# Tuning an antibody Fv against the sensor protein CitS

The target, from CitS of Halalkalibacterium halodurans: AQTHEFSNKLNTISGFLQLGKIDEAVDFIQKERKIQQEWIHFFIERVNDPTVSAVLLGKISQAQELGIDVDIDPSSQLLTPLQERQQELLVTMIGNLLENAFDALLASGIENKKIYISFTDMGDDFIFEVEDNGPGIPPQLMESIFEEGFSTKEGTHRGFGLALVKKAVHELGGAIFLEEGELGGACFVLTIPKHE

The starting Fv: VH: EVQLVESGGGLVQPGGSLRLSCAASGFTFSNYAIHWVRQAPGKGLEWVARISWSGGYTRYADSVKGRFTISADTSKNTAYLQMNSLRAEDTAVYYCARGGFRYPLDYWGQGTLVTVSS VL: DIQMTQSPSSLSASVGDRVTITCRASQSIYSYVAWYQQKPGKAPKLLIYAASSLESGVPSRFSGSRSGTDFTLTISSLQPEDFATYYCQQYYRWPLTFGQGTKVEIK

Predicted structure:
Amino acid sequence: AQTHEFSNKLNTISGFLQLGKIDEAVDFIQKERKIQQEWIHFFIERVNDPTVSAVLLGKISQAQELGIDVDIDPSSQLLTPLQERQQELLVTMIGNLLENAFDALLASGIENKKIYISFTDMGDDFIFEVEDNGPGIPPQLMESIFEEGFSTKEGTHRGFGLALVKKAVHELGGAIFLEEGELGGACFVLTIPKHE
Amino acid sequence: EVQLVESGGGLVQPGGSLRLSCAASGFTFSNYAIHWVRQAPGKGLEWVARISWSGGYTRYADSVKGRFTISADTSKNTAYLQMNSLRAEDTAVYYCARGGFRYPLDYWGQGTLVTVSS
Amino acid sequence: DIQMTQSPSSLSASVGDRVTITCRASQSIYSYVAWYQQKPGKAPKLLIYAASSLESGVPSRFSGSRSGTDFTLTISSLQPEDFATYYCQQYYRWPLTFGQGTKVEIK
């Protein structure tokens, strides 16, 4: 659903540009004014994959609407080309990790909601990390949060999206795991081998 | 040319405080993080802390958490390590290094000596 | 914390020898390993990143490899300027951790 909505926005921009309607494309982008200009510049420089850039920009815009402050580690980069299947599944996994963080923060009642995103291609694996300052994951739940249909009784949906992420990353030969973060919440880490 | 220059080391008594500086130049500061790594005399390397330039995102080794604070002033291209409640085991050469999230420490300063002794 | 167990702690070799230094991670860290050279009185210098990628300006006699959680730094033909202490380091998880170092002495 997130990828489909974003694809529609990209198709609209592409349509304006293909018709030579530059002012209309700019106006459309400005109406999406929730996207910060510095983020666009960062992604042009640090992320070679336009589909991954689009998902991240869309999620940053969504976070702004929700009152969630999002930062990305400035040393993050994704310059290594993704295979088509890697791109498809990575987009899905990024979206689900960020939606889980949104849901946890919104359910928590925490005043100063924050997400920190980091990613790298500086090894044989791609690594993505999503950290929030929410309530975190109790140790006794760490194995069960990846099970299909898992939910806490407070209505958090971390387990549903996380089961999908675990399935997707396993198809790519990678892994997902939880780290203890500096923000006091959950820190999910994806690892994806560049080659199989 | 990438340069990192540490300063502020010296002799300090246990329980005392000291602030180290790391002046950075020759690279786009917003694209990297600054780390502190220390080396006790005759010993190996120990990572201490890091800060991102743009986000204020910090991480600390457990041995210094609550006592040390890393900060940055982007207008001066300088990172700082405020060291409080110093102990004898904090005696080391302190290096600043350029790195980031899952990124190697590709440039290092020459280090500044901190000695914690009565 | 991820332990990086480096061996040997020291070695002596002649100019021209092939030198191998080994580092074992206490858990999977994929290829997120760097190797540093530190000469006496100097700061460490990055040699290898991503387990096997040679940093710019580093002589081609240095190489790195990975087998599971075992990582190796190789100097194919030791030169007099290679007298130094070598450290492996994982940059996969916080906190960043280093091996204890290997001192290479020229006979």

The site centres on target strands that carry Y116, T120, I127, E129, F177 and T191. The surrounding loops offer hydrophobic M122 and many acidic side chains, including D73, D124, E179 and E182.

Binder residues are marked VH or VL, and unmarked residues belong to the target. Numbering runs sequentially along each chain and follows no antibody scheme. Every verdict on binding is a prediction from a modelled interface: structures and outcomes are computed, not measured. Each variant is built on the best design so far, called the parent.

## 1. VH G55->K

This swap puts a long, positive side chain on a CDR-H2 glycine. The starting Fv has no reliable pose, so there are no earlier contacts to describe.

Against the parent, VH G55->K is predicted to make a far better binder. The lysine lies against D71 and forms a salt bridge with it, which probably helps settle the Fv on this acidic surface. This variant becomes the parent.

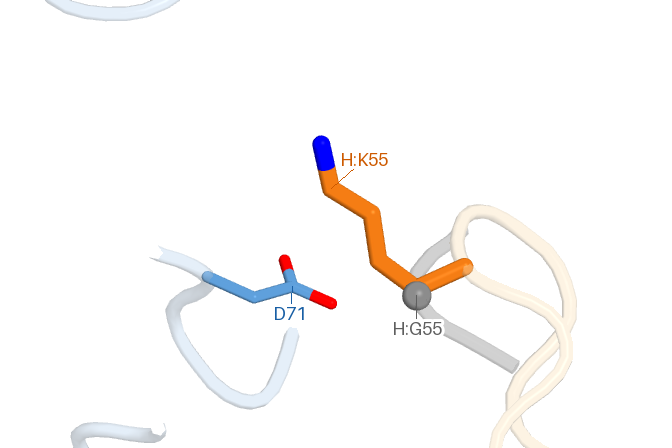
VH G55->K beside D71, with the old side chain gray, the new one orange and target residues blue. Each close-up shows one of several predicted models, with close polar atoms joined by dashes; some don't hold up in repeat predictions, and the text doesn't count them.

## 2. VH N31->E and VL R93->V

VH N31, in CDR-H1, only brushes R46, P74 and S75. VL R93, in CDR-L3, rests on F177 and makes a salt bridge to E179.

The variant is predicted to bind far less tightly than the parent. It has no dependable pose, and the parent stays. Valine cannot keep the salt bridge, which may matter here, but the two swaps cannot be judged separately.

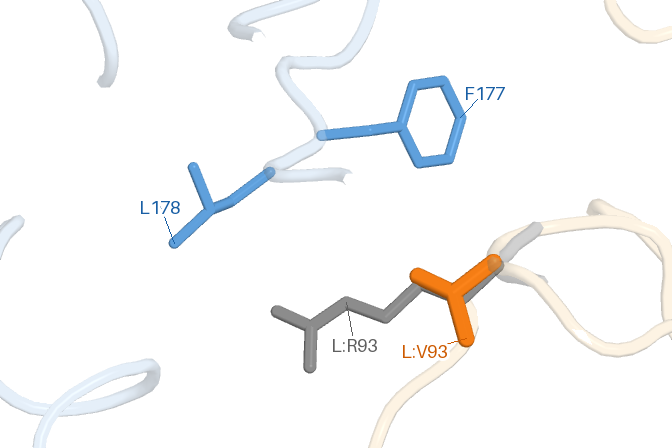
VL R93->V near F177 and L178, with the parent laid onto the new pose.

## 3. VH S54->R, VH K55->G and VL R93->S

Consider an arginine at VH S54, which grazes P74 from CDR-H2, together with removal of the charges that pair VH K55 with D71 and VL R93 with E179. The combination is predicted to hurt binding and is dropped.

VH R54 lies against W39 and D71, and the VH G55 backbone hydrogen-bonds to D71, while VL S93 makes no lasting contact. Elsewhere, VH R50 gains a hydrogen bond to Y116 and VH Y103 meets S75, but VH R102 loses its salt bridge to E179. The lost charge pairs may outweigh the gains.

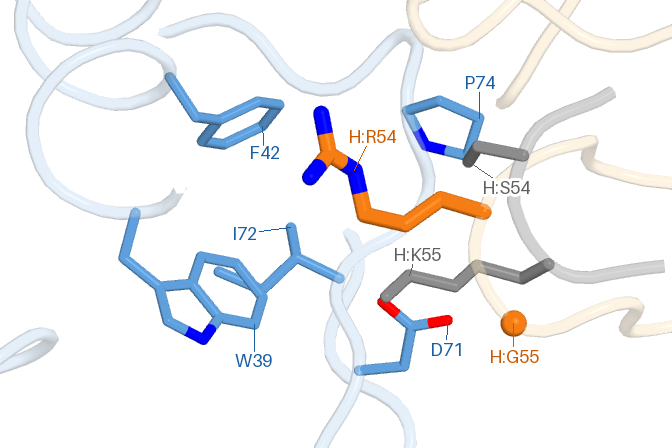
VH S54->R and VH K55->G with W39, F42, D71, I72 and P74.

## 4. VH N31->R, VH K55->G and VL R93->S

The same salt bridges to D71 and E179 are given up. This time the arginine replaces VH N31, at the fringe of R46, P74 and S75.

Compared with the parent, these swaps are expected to leave a far poorer binder. No convincing pose emerges, and none of them is kept. An arginine near R46 could be repelled, though there are no contacts to confirm this.

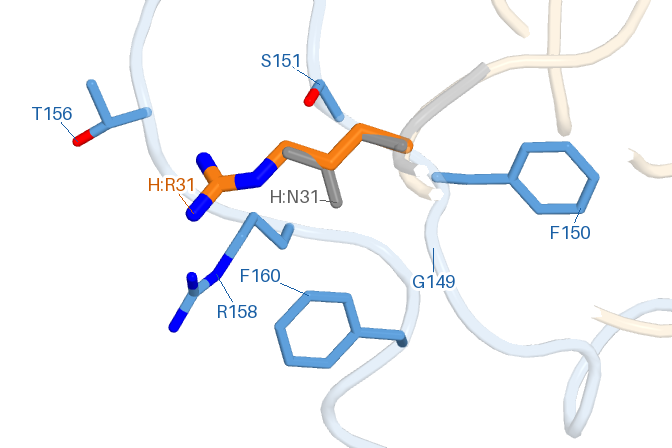
VH N31->R near F150, R158 and F160, with the parent laid onto the new pose.

## 5. VH K55->G, VL A50->K and VL R93->S

Removal of the D71 and E179 partners now comes with a lysine at VL A50, a CDR-L2 residue that sits against G123.

The modelled complex holds together far less tightly than the parent's. The Fv cannot be placed with confidence, so the parent stands. Lysine may be too large for a spot where alanine meets the target loop, but its effect is not isolated.

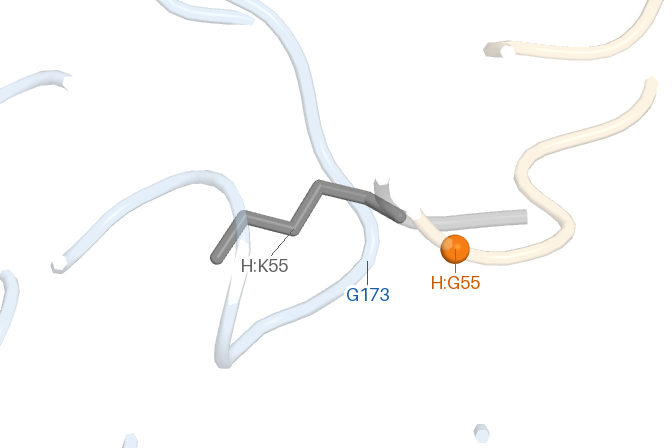
VH K55->G near G173, with the parent laid onto the new pose.

## 6. VH A33->Y, VH K55->G, VL E55->Q and VL R93->S

Now take the same loss of the D71 and E179 partners with swaps at VH A33 in CDR-H1 and VL E55 in CDR-L2, neither of which steadily touches the target. The set is predicted to help binding. All four swaps pass into the new parent, returning VH position 55 to glycine.

VH Y33 presses against D73 and hydrogen-bonds to it, while the other new residues make no stable contact. VH R50 gains a salt bridge to E182, and VH Y57 takes over from VH R59 in packing against that glutamate. The VL S31 hydrogen bond to D124 shifts to the target's backbone.

Tyrosine plausibly helps by reaching an acid that alanine cannot, although the credit belongs to the whole set.

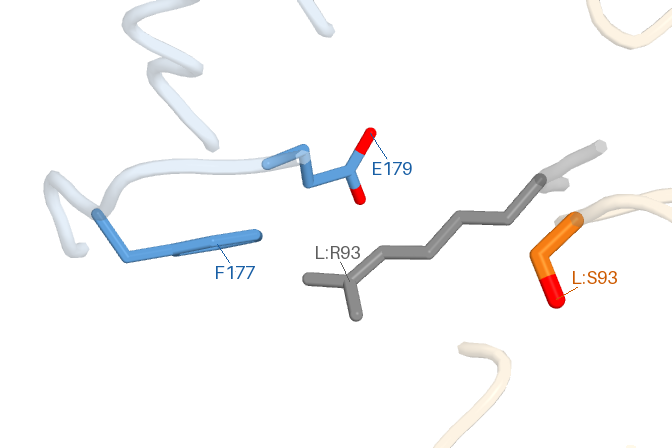
VL R93->S beside F177 and E179.

## 7. VH Y33->A, VL S31->N and VL L96->F

VH Y33 bonds to D73, and VL S31, in CDR-L1, touches D124 and bonds to its backbone. VL L96, in CDR-L3, has no consistent target contact.

Against the new parent, the swaps are predicted to give a far poorer binder. The variant lacks a reliable pose and is discarded. Alanine cannot supply the D73 hydrogen bond, which is one possible cause.

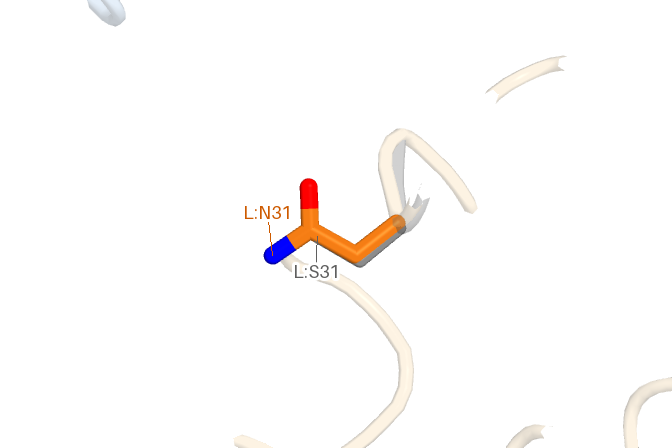
VL S31->N, with the parent laid onto the new pose and no target residue close enough to draw.

## 8. VH Y33->A, VL S31->K and VL Q55->E

The residues facing D73 and D124 change again, with lysine now at VL position 31. VL Q55, which has no steady target partner, reverts to glutamate.

This variant is computed to bind far less tightly than the parent. It finds no trustworthy pose and is set aside. A positive charge near D124 might look attractive, but it does not appear to compensate for the accompanying changes.

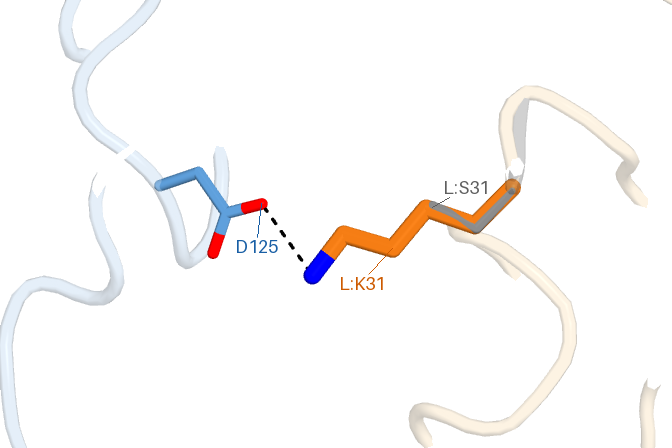
VL S31->K near D125, with the parent laid onto the new pose.

## 9. VH Y33->A, VL S28->R and VL Q55->E

Let's leave VL S31 alone and combine removal of the tyrosine at D73 with swaps at VL S28, in CDR-L1, and VL Q55, both without steady target contacts. The predicted harm to binding is large.

The pose is again uncertain, and the parent is retained. Only VH Y33 among these residues had a firm contact to lose, so it is the leading suspect.

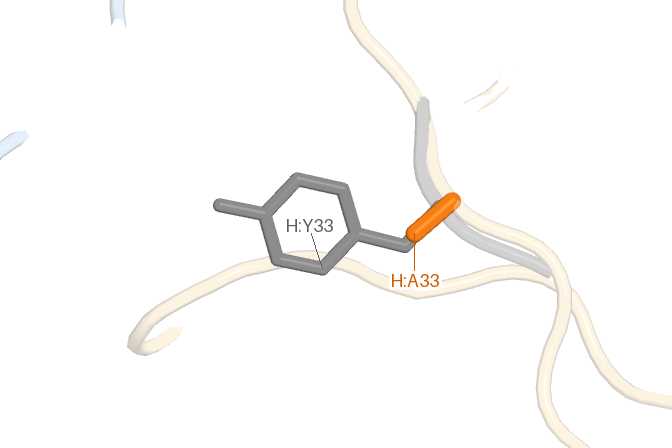
VH Y33->A, with the parent laid onto the new pose and no target residue within drawing range.

## 10. VH N31->S and VH Y33->A

Both swaps fall in CDR-H1, where VH N31 skims P74 and S75 and VH Y33 engages D73.

Relative to the parent, the pair is predicted to leave a far poorer binder. It has no well-defined pose and is not kept. Every variant that cuts this tyrosine back to alanine fares badly, suggesting that this parent depends on it, though that swap is never made alone.

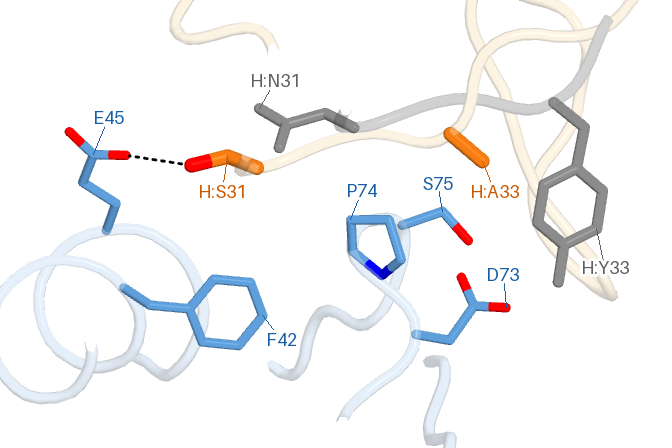
VH N31->S and VH Y33->A with F42, E45, D73, P74 and S75.

## 11. VL Y30->K

VL Y30, in CDR-L1, lies against D125 and T191 and hydrogen-bonds to T191.

The lysine variant is expected to bind less tightly than the parent, so the tyrosine stays. The Fv adopts a different pose, in which VL K30 contacts E129, E179 and C187 and forms salt bridges with E129 and E131. These charge pairs apparently do not repay the loss of the ring's fit and the original arrangement.

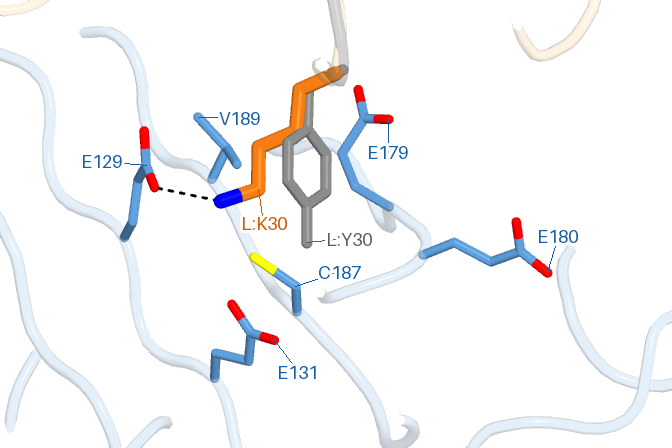
VL Y30->K near E129, E131, E179 and C187, with the parent laid onto the new pose.

## 12. VL Y91->H

Turn to VL Y91, a CDR-L3 residue in glancing contact with M122. Replacing it with histidine is predicted to help binding, and this variant becomes the parent.

Histidine touches M122 just as lightly, so its own contacts do not explain the gain. However, VL Y32 acquires a hydrogen bond to the G123 backbone. The smaller ring may let that neighbour settle closer to the target.

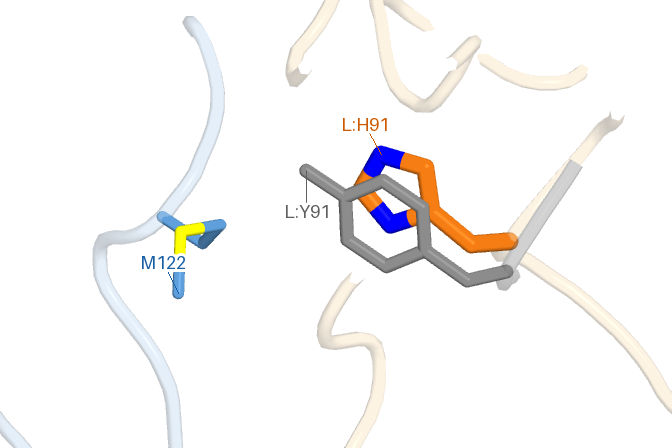
VL Y91->H beside M122.

## 13. VH N31->D, VH Y33->H and VL H91->Y

In the parent, VH N31 brushes R46, P74 and S75, VH Y33 bonds to D73, and VL H91 grazes M122.

Against the parent, these swaps leave predicted binding about the same, and they are not adopted. VH D31 forms a salt bridge with R46, and VH H33 preserves both the packing and the hydrogen bond at D73. VH S52 gains a hydrogen bond to Y116, while VL Y91 loses touch with the target and VL Y32 loses its bond to G123. Gains and losses may roughly cancel.

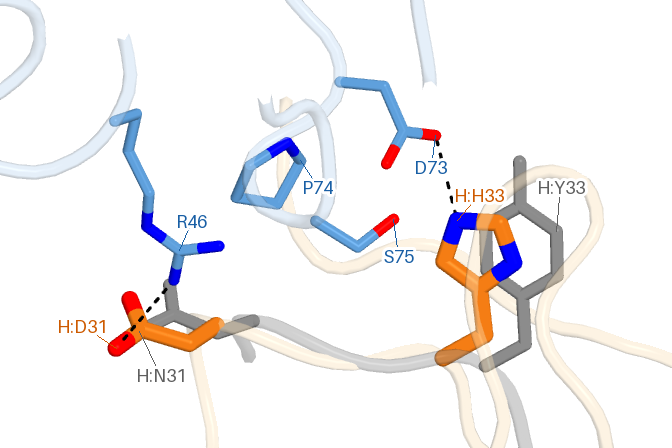
VH Y33->H and VH N31->D with R46, D73, P74 and S75.

## 14. VH Y33->H and VL H91->Y

The rings facing D73 and M122 are swapped as before, but VH N31 is left in place.

The variant is predicted to bind about as tightly as the parent, which stays. VH H33 again rests on D73 and bonds to it, and VL Y91 has no persistent contact. Histidine thus seems a workable substitute at VH position 33, and the previous variant's salt bridge to R46 appears to add little.

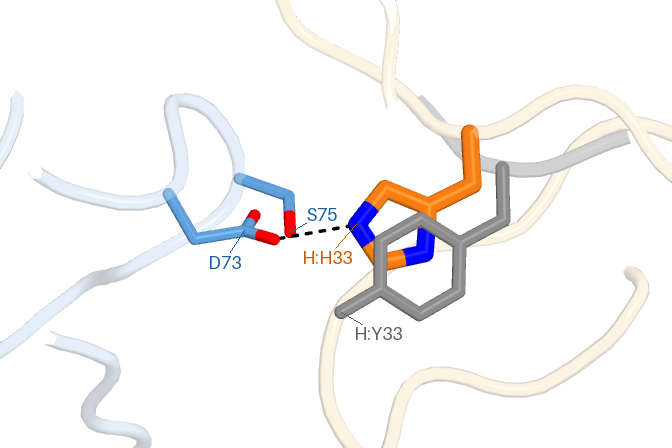
VH Y33->H beside D73 and S75.

## The resulting design and what CitS wants

Variant 12 is the best overall: VH: EVQLVESGGGLVQPGGSLRLSCAASGFTFSNYYIHWVRQAPGKGLEWVARISWSGGYTRYADSVKGRFTISADTSKNTAYLQMNSLRAEDTAVYYCARGGFRYPLDYWGQGTLVTVSS VL: DIQMTQSPSSLSASVGDRVTITCRASQSIYSYVAWYQQKPGKAPKLLIYAASSLQSGVPSRFSGSRSGTDFTLTISSLQPEDFATYYCQQHYSWPLTFGQGTKVEIK

It carries VH A33->Y, VL E55->Q, VL Y91->H and VL R93->S. It is predicted to bind far better than the starting Fv, with moderate confidence in the modelled interface.

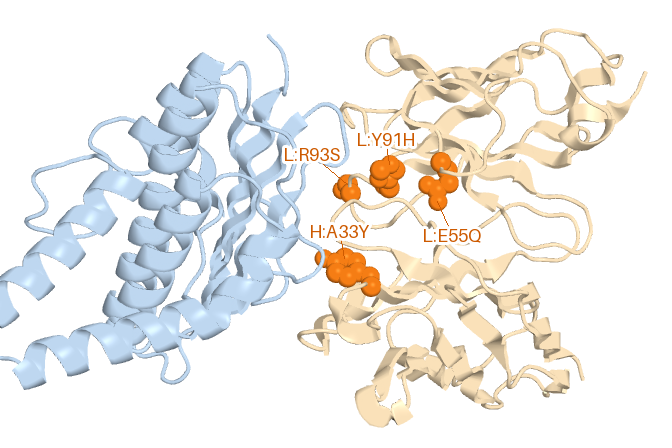
The final complex, with the target pale blue, the binder pale orange and side chains that differ from the start as orange spheres.

The predictions favor a ring that can hydrogen-bond to D73 at VH position 33, either tyrosine or histidine. They prefer tyrosine to lysine at VL position 30, beside T191, and, with VH Y33 present, histidine to tyrosine at VL position 91.

Much of the modelled interface rests on residues that were never swapped. VH F101 covers the strands around T120 and I127, while VH Y103, VH P104, VL Y32 and VL Y49 surround M122. Arginines meet the acids: VH R102 pairs with E129 and E179, and VH R50 and VH R59 pair with E182.

The predictions argue against alanine at VH position 33 in this pose, and against adding positive charge simply because the site is acidic. A well-placed lysine can help, as VH K55 does in the starting Fv, but the favored design combines aromatic packing and hydrogen bonds with the arginines already present in VH.